# Minibinder variants against a SPW repeat membrane protein

The helical site on the SPW repeat-containing integral membrane domain-containing protein from Hymenobacteraceae posed a mixed chemical problem. Its many aliphatic side chains offered no hydrogen bonds to orient a partner, while its polar and charged groups would be costly to bury unpaired. All structures and effects described here came from a structural model and, though plausible, have not been verified by experiment.

Target sequence: MEKPISRQLHGVADLSYIPMVLALPKLAGFEDEKNAVMMTRVLAGNVLTVGLFTRAEWGVFKKIPFKTHLILDIAAGVLAASAPWLLGFSKNKAARNAFLAIGAVEISAGLLSQPEEMPKYRD

Starting minibinder, 66 residues: VTKEEVRAYMIDVSKIVLKALDGTYSDDETDKQVAELFAKHADLFRKMFEIIAEGGGTDEDFIFTD

Computed backbone of the complex, before any changes:
Amino acid sequence: MEKPISRQLHGVADLSYIPMVLALPKLAGFEDEKNAVMMTRVLAGNVLTVGLFTRAEWGVFKKIPFKTHLILDIAAGVLAASAPWLLGFSKNKAARNAFLAIGAVEISAGLLSQPEEMPKYRD
Amino acid sequence: VTKEEVRAYMIDVSKIVLKALDGTYSDDETDKQVAELFAKHADLFRKMFEIIAEGGGTDEDFIFTD
């Protein structure tokens, strides 16, 4: 059974995710939750860095395998979902729910994306 | 979608992320820069979503065209 998310679709999602998560404090209404706002910058930096180094169509340096990228997405998703409790903003409903949502998206993207490399890196 | 379009976007978003992380941009400036990023690269996103809507294309079609 094929996983439903192609490598290319995953790339569009990652490119969209970076600026979306930077805007999330304003869009979801938790601009005054400083730890949550800082965490959005950390997550954006993580996805950007991993994306820059991934052997995929949107990667610049093309160093790490796409399968490794997917594992890092799962790890980041778990961190994002845990952040409300780790950083003490779990009682802020807007921030908590936003981080649970991005955690679920990242974990799903990691688990449901096809792990195949670009053709030139297969073998 | 061309390789140049994607790389220009990656450079622009990298600058925003780095400046947001190192404190050069305030939170308000970061929000402004994100809005400007989307406005500048809206055509790139439109092209990418159009390719996906048309059936996903091949590796050659999706992100890099000459």
């Amino acid at each position: 059974m094929e996983k439903p998310i192609s490598r290319q679709l995953h790339g569009v999602a990652d490119l969209s995710y970076i600026p979306m998560v930077l805007a999330l404090p304003k869009l979801a209404g938790f601009e005054d939750e400083k730890n949550a706002v800082m965490m959005t910058r950390v997550l954006a930096g993580n996805v950007l860095t991993v994306g820059l180094f991934t052997r995929a169509e949107w990667g610049v340096f093309k160093k790490i395998p796409f399968k490794t990228h997917l594992i890092l997405d799962i790890a980041a998703g778990v961190l994002a979902a845990s952040a409300p409790w780790l950083l003490g903003f779990s009682k802020n409903k807007a921030a908590r729910n936003a981080f649970l949502a991005i955690g679920a998206v990242e974990i799903s993207a990691g688990l449901l994306s096809q792990p195949e490399e670009m053709p030139k890196y297969r073998d | 979608v061309t390789k140049e379009e994607v790389r220009a976007y990656m450079i622009d978003v990298s600058k925003i992320v780095l400046k947001a992380l190192d404190g050069t941009y305030s939170d308000d400036e970061t929000d402004k820069q994100v809005a400007e990023l989307f406005a500048k690269h809206a055509d790139l996103f439109r092209k990418m979503f159009e390719i996906i809507a048309e059936g996903g294309g091949t590796d050659e079609d999706f992100i890099f065209t000459d």

Each trial introduced mutations into the template, the best design up to that point. Target residues are labelled as such, and all others belong to the binder.

## Margins of the helical face

Trial 1 made S14L in helix 1, where the serine grazed target L48. The variant came out behind in the prediction and had no reliable binding pose. Leucine may have been too bulky for this position.

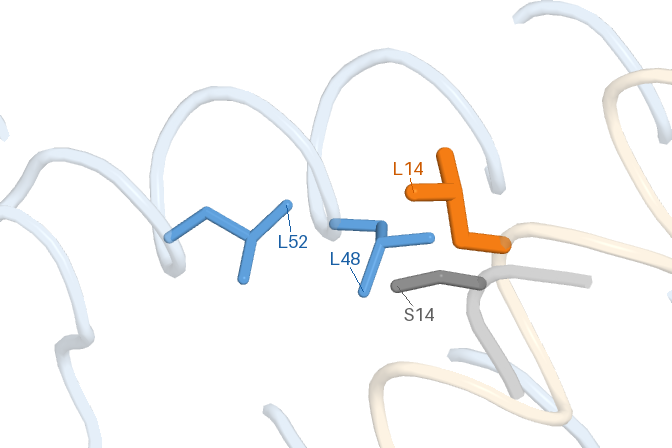
S14L near target L48 and L52, with the old side chain in gray, the new one in orange and target residues in blue. Dashes in these pictures mark polar contacts in a single prediction; the text goes by what most predictions agree on, which may be fewer bonds.

In trial 2, T30D replaced a helix 2 threonine that lay just within reach of target R41. The modelled interaction got weaker. No dependable pose emerged to explain why a carboxylate failed to profit from the nearby arginine.

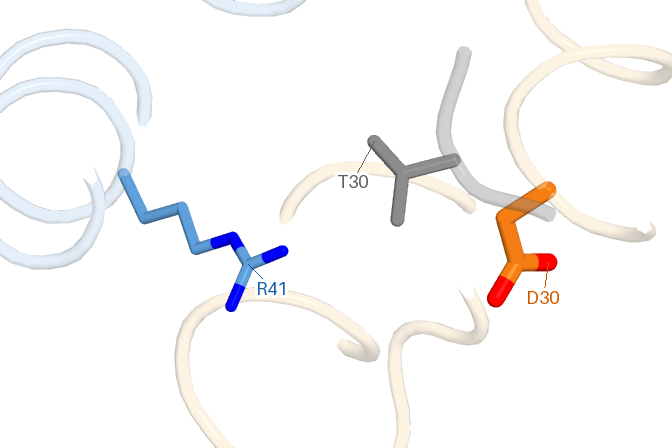
T30D beside target R41.

Trial 3 returned to the serine bordering target L48 with S14R, which was expected to reduce affinity. The arginine could not be placed with confidence. Since a nonpolar and a charged replacement both lost ground, size was the likelier common cause.

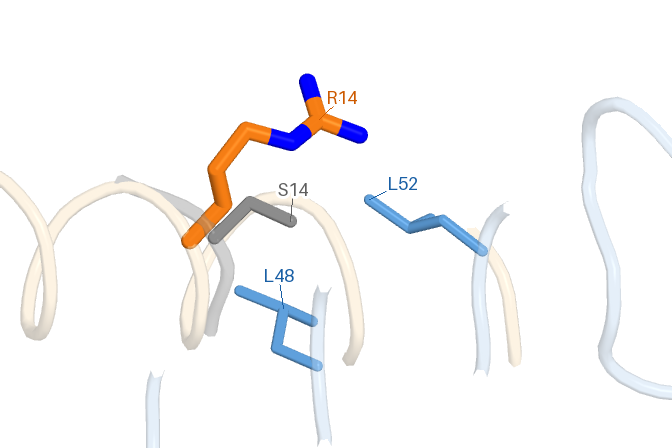
S14R with target L48 and L52.

Trial 4 tested I16E at a helix 1 isoleucine in slight contact with target L22. It fell behind the template in the prediction, and its pose was uncertain. A charge was probably unwelcome beside the target's leucine.

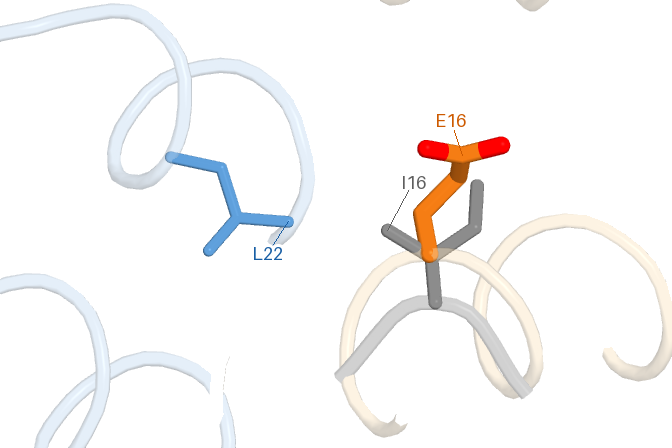
I16E next to target L22.

Trial 5 combined S14R/I63T, changing the serine near target L48 and a loop isoleucine with no consistent target contact. Predicted affinity dropped, and the binding geometry was unresolved. S14R alone had done likewise, so I63T provided no evident rescue.

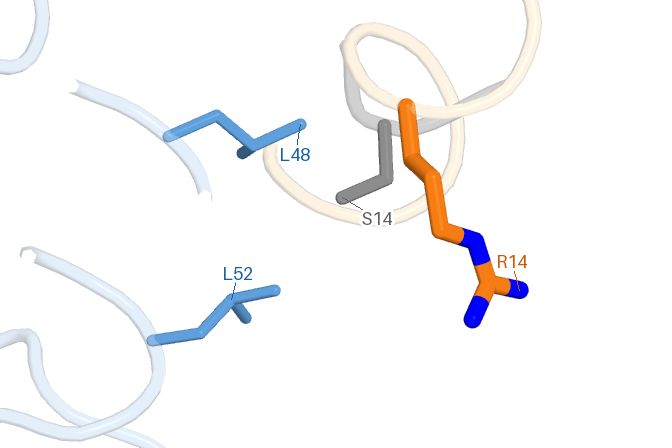
S14R from trial 5, with target L48 and L52.

## Packing along the two helices

In trial 6, Y9N/D27F altered both helices. Y9 had rested against target L15 and hydrogen-bonded to its backbone, while D27 formed salt bridges with target K34 and R41. The modelled interaction became far weaker, leaving no credible pose. Asparagine lacks tyrosine's reach and phenylalanine cannot form salt bridges, so either mutation could have been responsible.

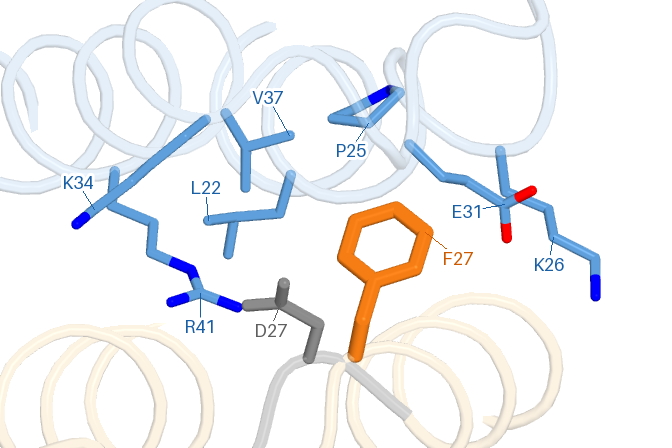
D27F among target residues including K26, E31, K34 and R41.

Trial 7 introduced L21W/F49V. L21 in helix 1 had lain against target R41 and V42, and F49 in helix 2 against target V12. The pair was expected to reduce affinity. Without a trustworthy pose, crowding by tryptophan and a gap left by valine both remained possible explanations.

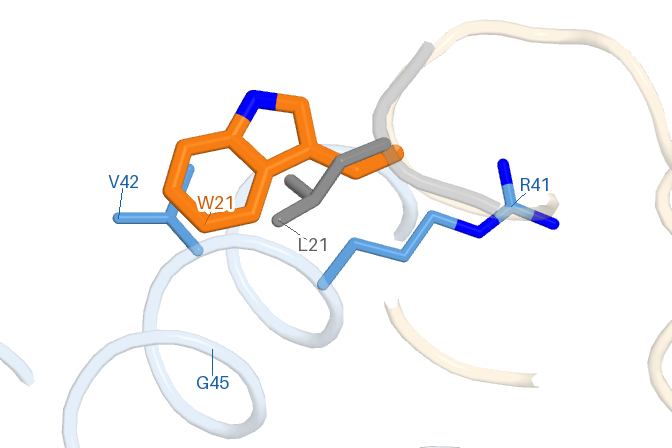
L21W with target R41, V42 and G45.

Trial 8 made V34W/M48I in helix 2, where V34 contacted target P19 and L22, and M48 contacted target V12 and L15. This variant came out far behind in the prediction and did not dock reliably. The indole may have overfilled the valine's space, although its effect could not be separated from that of M48I.

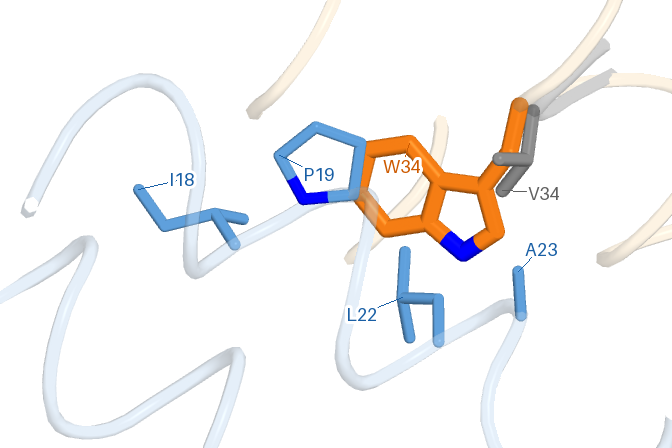
V34W laid onto the template's pose, with target I18, P19, L22 and A23.

In trial 9, L21D changed only the leucine against target R41 and V42. A large loss of affinity was predicted, and the new contacts could not be established. The result suggested that nonpolar packing mattered more here than a charge complementary to the arginine.

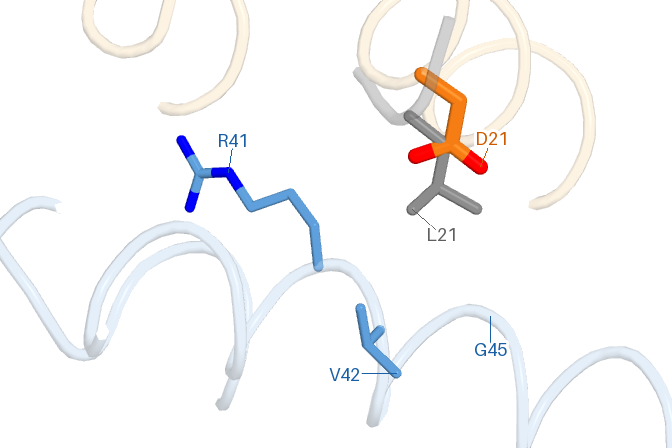
L21D superimposed on the template's pose, near target R41, V42 and G45.

Trial 10, F45Y, added a hydroxyl to the helix 2 ring that sat against target L15 and S16. The modelled interaction weakened, with no well-defined pose. Burying the hydroxyl without a hydrogen-bond partner was one plausible cost.

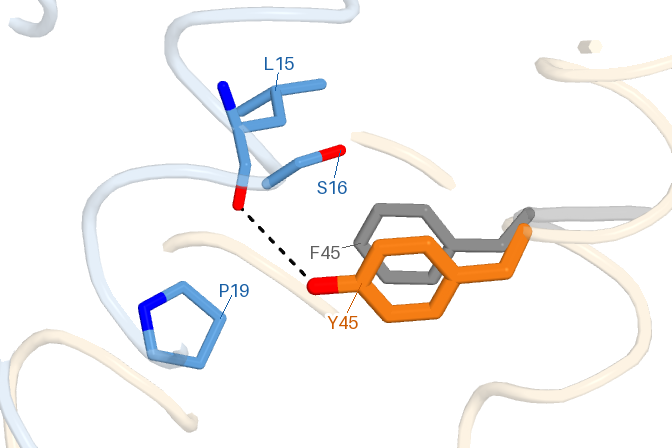
F45Y with target L15, S16 and P19.

Trial 11 applied V34M to the valine touching target P19 and L22. The prediction put it far behind the template, with its placement in doubt. Together with trial 8, this pointed to a tight space suited to a compact side chain.

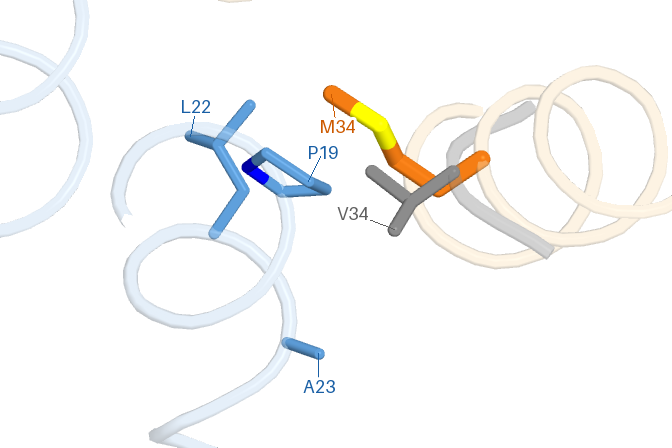
V34M facing target P19, L22 and A23.

Trial 12 placed L21P at the contact with target R41 and V42. Affinity was expected to fall, and no convincing complex was obtained. Proline probably gave up leucine's packing and may also have distorted helix 1.

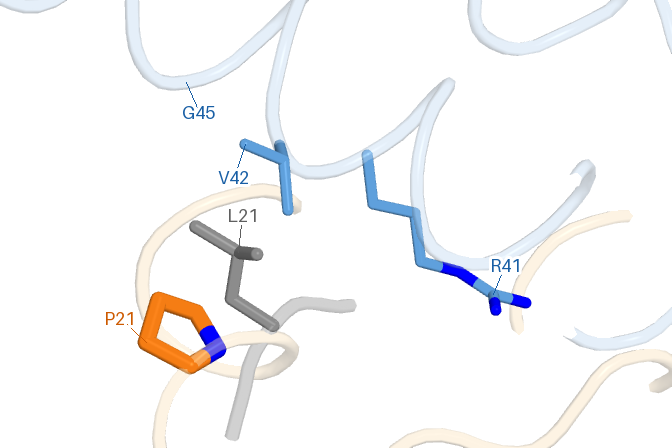
L21P beside target R41, V42 and G45.

In trial 13, V17T replaced a helix 1 valine nestled against target A44 and L48. Predicted affinity was essentially unchanged, and the starting design remained the template. Threonine kept both contacts, presumably because its branched shape closely matches that of valine.

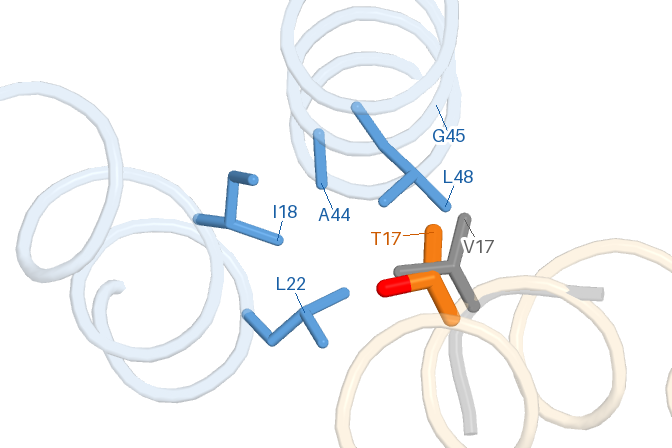
V17T with target I18, L22, A44, G45 and L48.

## The C-terminal loop and the helical contacts

Trial 14 made D59Y at a loop aspartate hydrogen-bonded to target Q8. The variant came out behind in the prediction. Its pose was unreliable, but the loss of a small, charged hydrogen-bond acceptor was a reasonable explanation.

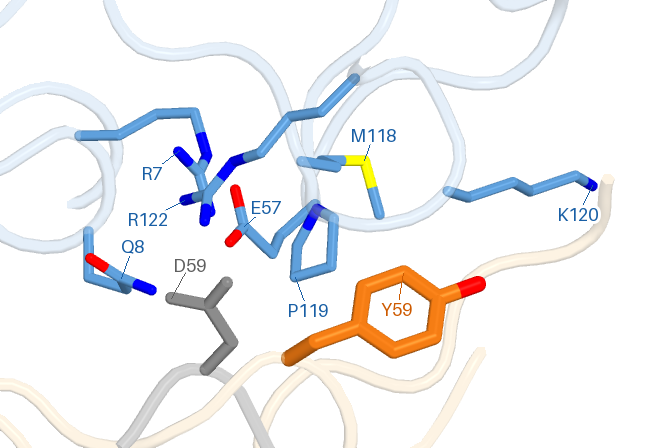
D59Y among target residues including R7, Q8, E57 and R122.

Trial 15 made F62P at a loop phenylalanine that leaned on target Q8. The modelled interaction got much stronger, and the variant became the template. Proline itself only brushed target Q8, but backbone hydrogen bonds appeared from G57 to target S6 and from T58 and I63 to target Q8. Meanwhile, M10 lost its contact with target L15. By restricting the backbone, proline probably favored a loop shape that presented its peptide groups to these polar residues.

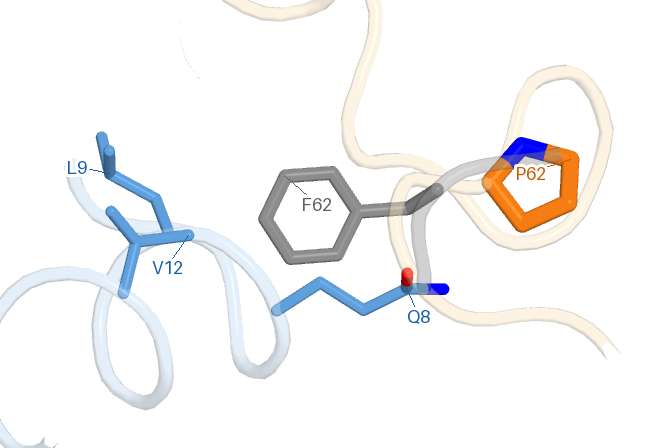
F62P with target Q8, L9 and V12.

Trial 16 added L21Y/G57Y to this template, in which L21 met target R41 and V42 and the G57 backbone bonded to target S6. The combination was expected to reduce affinity sharply. Y21 retained only the contact with target R41, while Y57 lay against target S6 without the hydrogen bond. Either loss could have contributed.

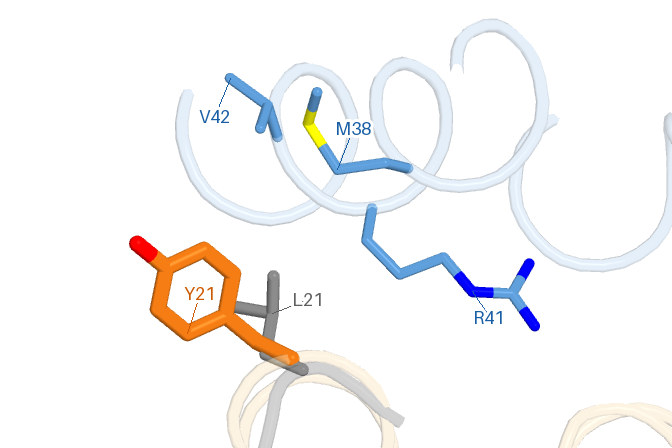
L21Y near target M38, R41 and V42.

Trial 17 tested M10I/D61N. M10 in helix 1 had contacted target L48 and L52, whereas the loop residue D61 had no steady partner on the target. The pair came out ahead in the prediction, and both mutations joined F62P in the template. I10 lightly touched target L15, L52, W58 and V60, N61 remained unengaged, and M48 lost contact with target L15. These contacts did not explain the gain or show which mutation produced it.

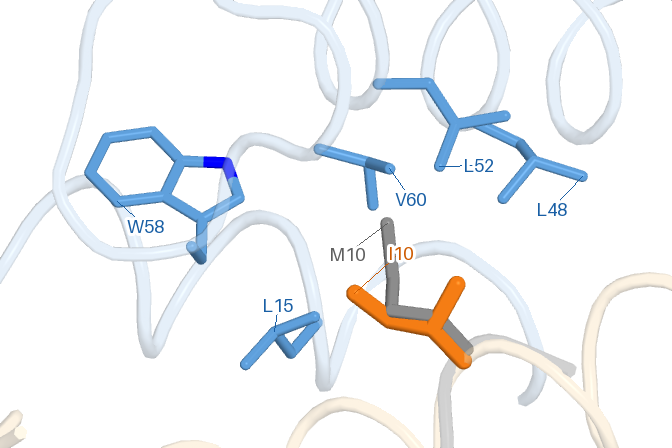
M10I with target L15, L48, L52, W58 and V60.

In trial 18, M48K/T58Y changed the methionine against target V12 and the loop threonine whose backbone bonded to target Q8. The modelled interaction was much weaker. K48 still reached target V12, Y58 traded the hydrogen bond for packing against target S6, and T30 lost a contact with target L22. A charge beside valine, a displaced loop or both may have been to blame.

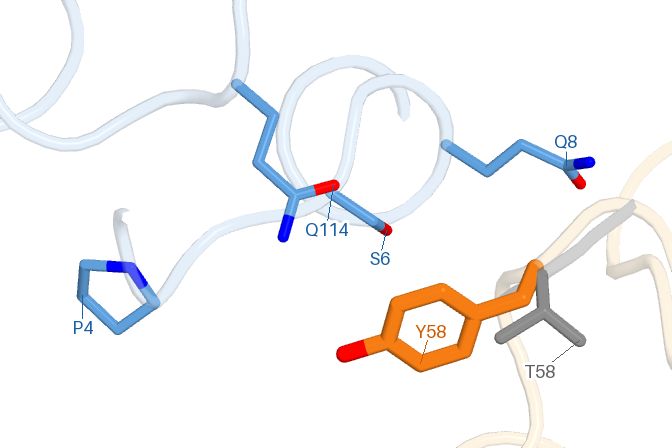
T58Y with target P4, S6, Q8 and Q114.

Trial 19 introduced D31N/F38L in helix 2. D31 had touched target K26 and sat near the like charge of target E31, while F38 covered target P19. The variant came out about level in the prediction and was not carried forward. Both new residues kept the packing contacts, and N31 hydrogen-bonded to target E31. Target R41 gained backbone hydrogen bonds from A20 and Y25 and packing from A20, but lost its salt bridge with D27, and L37 left target P19. Gains and losses may have cancelled.

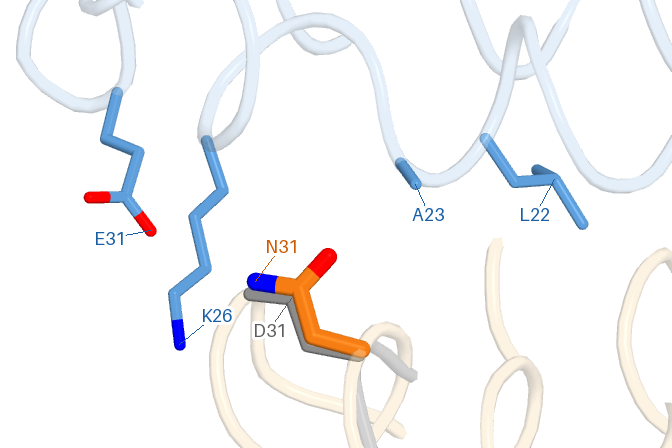
D31N with target L22, A23, K26 and E31.

## The interface as a whole

The best design carried M10I/D61N/F62P. It had a confidently modelled interface and came out far ahead of the starting design in the prediction.

Final sequence: VTKEEVRAYIIDVSKIVLKALDGTYSDDETDKQVAELFAKHADLFRKMFEIIAEGGGTDENPIFTD

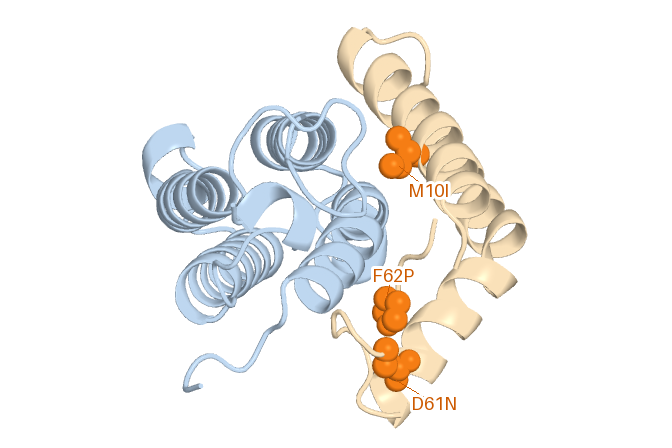
The final complex, with the target in pale blue, the binder in pale orange and the M10I/D61N/F62P side chains as orange spheres.

The predictions favored a closely fitted nonpolar face. On helix 1, this meant Y9 packing and hydrogen-bonding at target L15, V13 at target I18, a small branched residue at position 17, and leucine at position 21 against target R41 and V42. On helix 2, it meant a compact V34 with L37 and F38 around target P19, F45 at target L15 and S16, and M48, F49 and I52 around target V12.

At the polar edge, the favored design had proline at position 62 and a loop that made backbone hydrogen bonds from G57 to target S6 and from T58, I63 and F64 to target Q8. F64 also packed broadly, reaching target V12, L15 and W58 among others. Acidic side chains met the arginines, D27 pairing with target R41 and D59 with target R7 and R122.

The predictions disfavored larger side chains at positions 14 and 34, acidic ones at 16, 21 and 30, proline at 21, and tyrosine at 45 or 59. Tyrosine at 57 or 58 also appeared best avoided, although that evidence came only from paired mutations.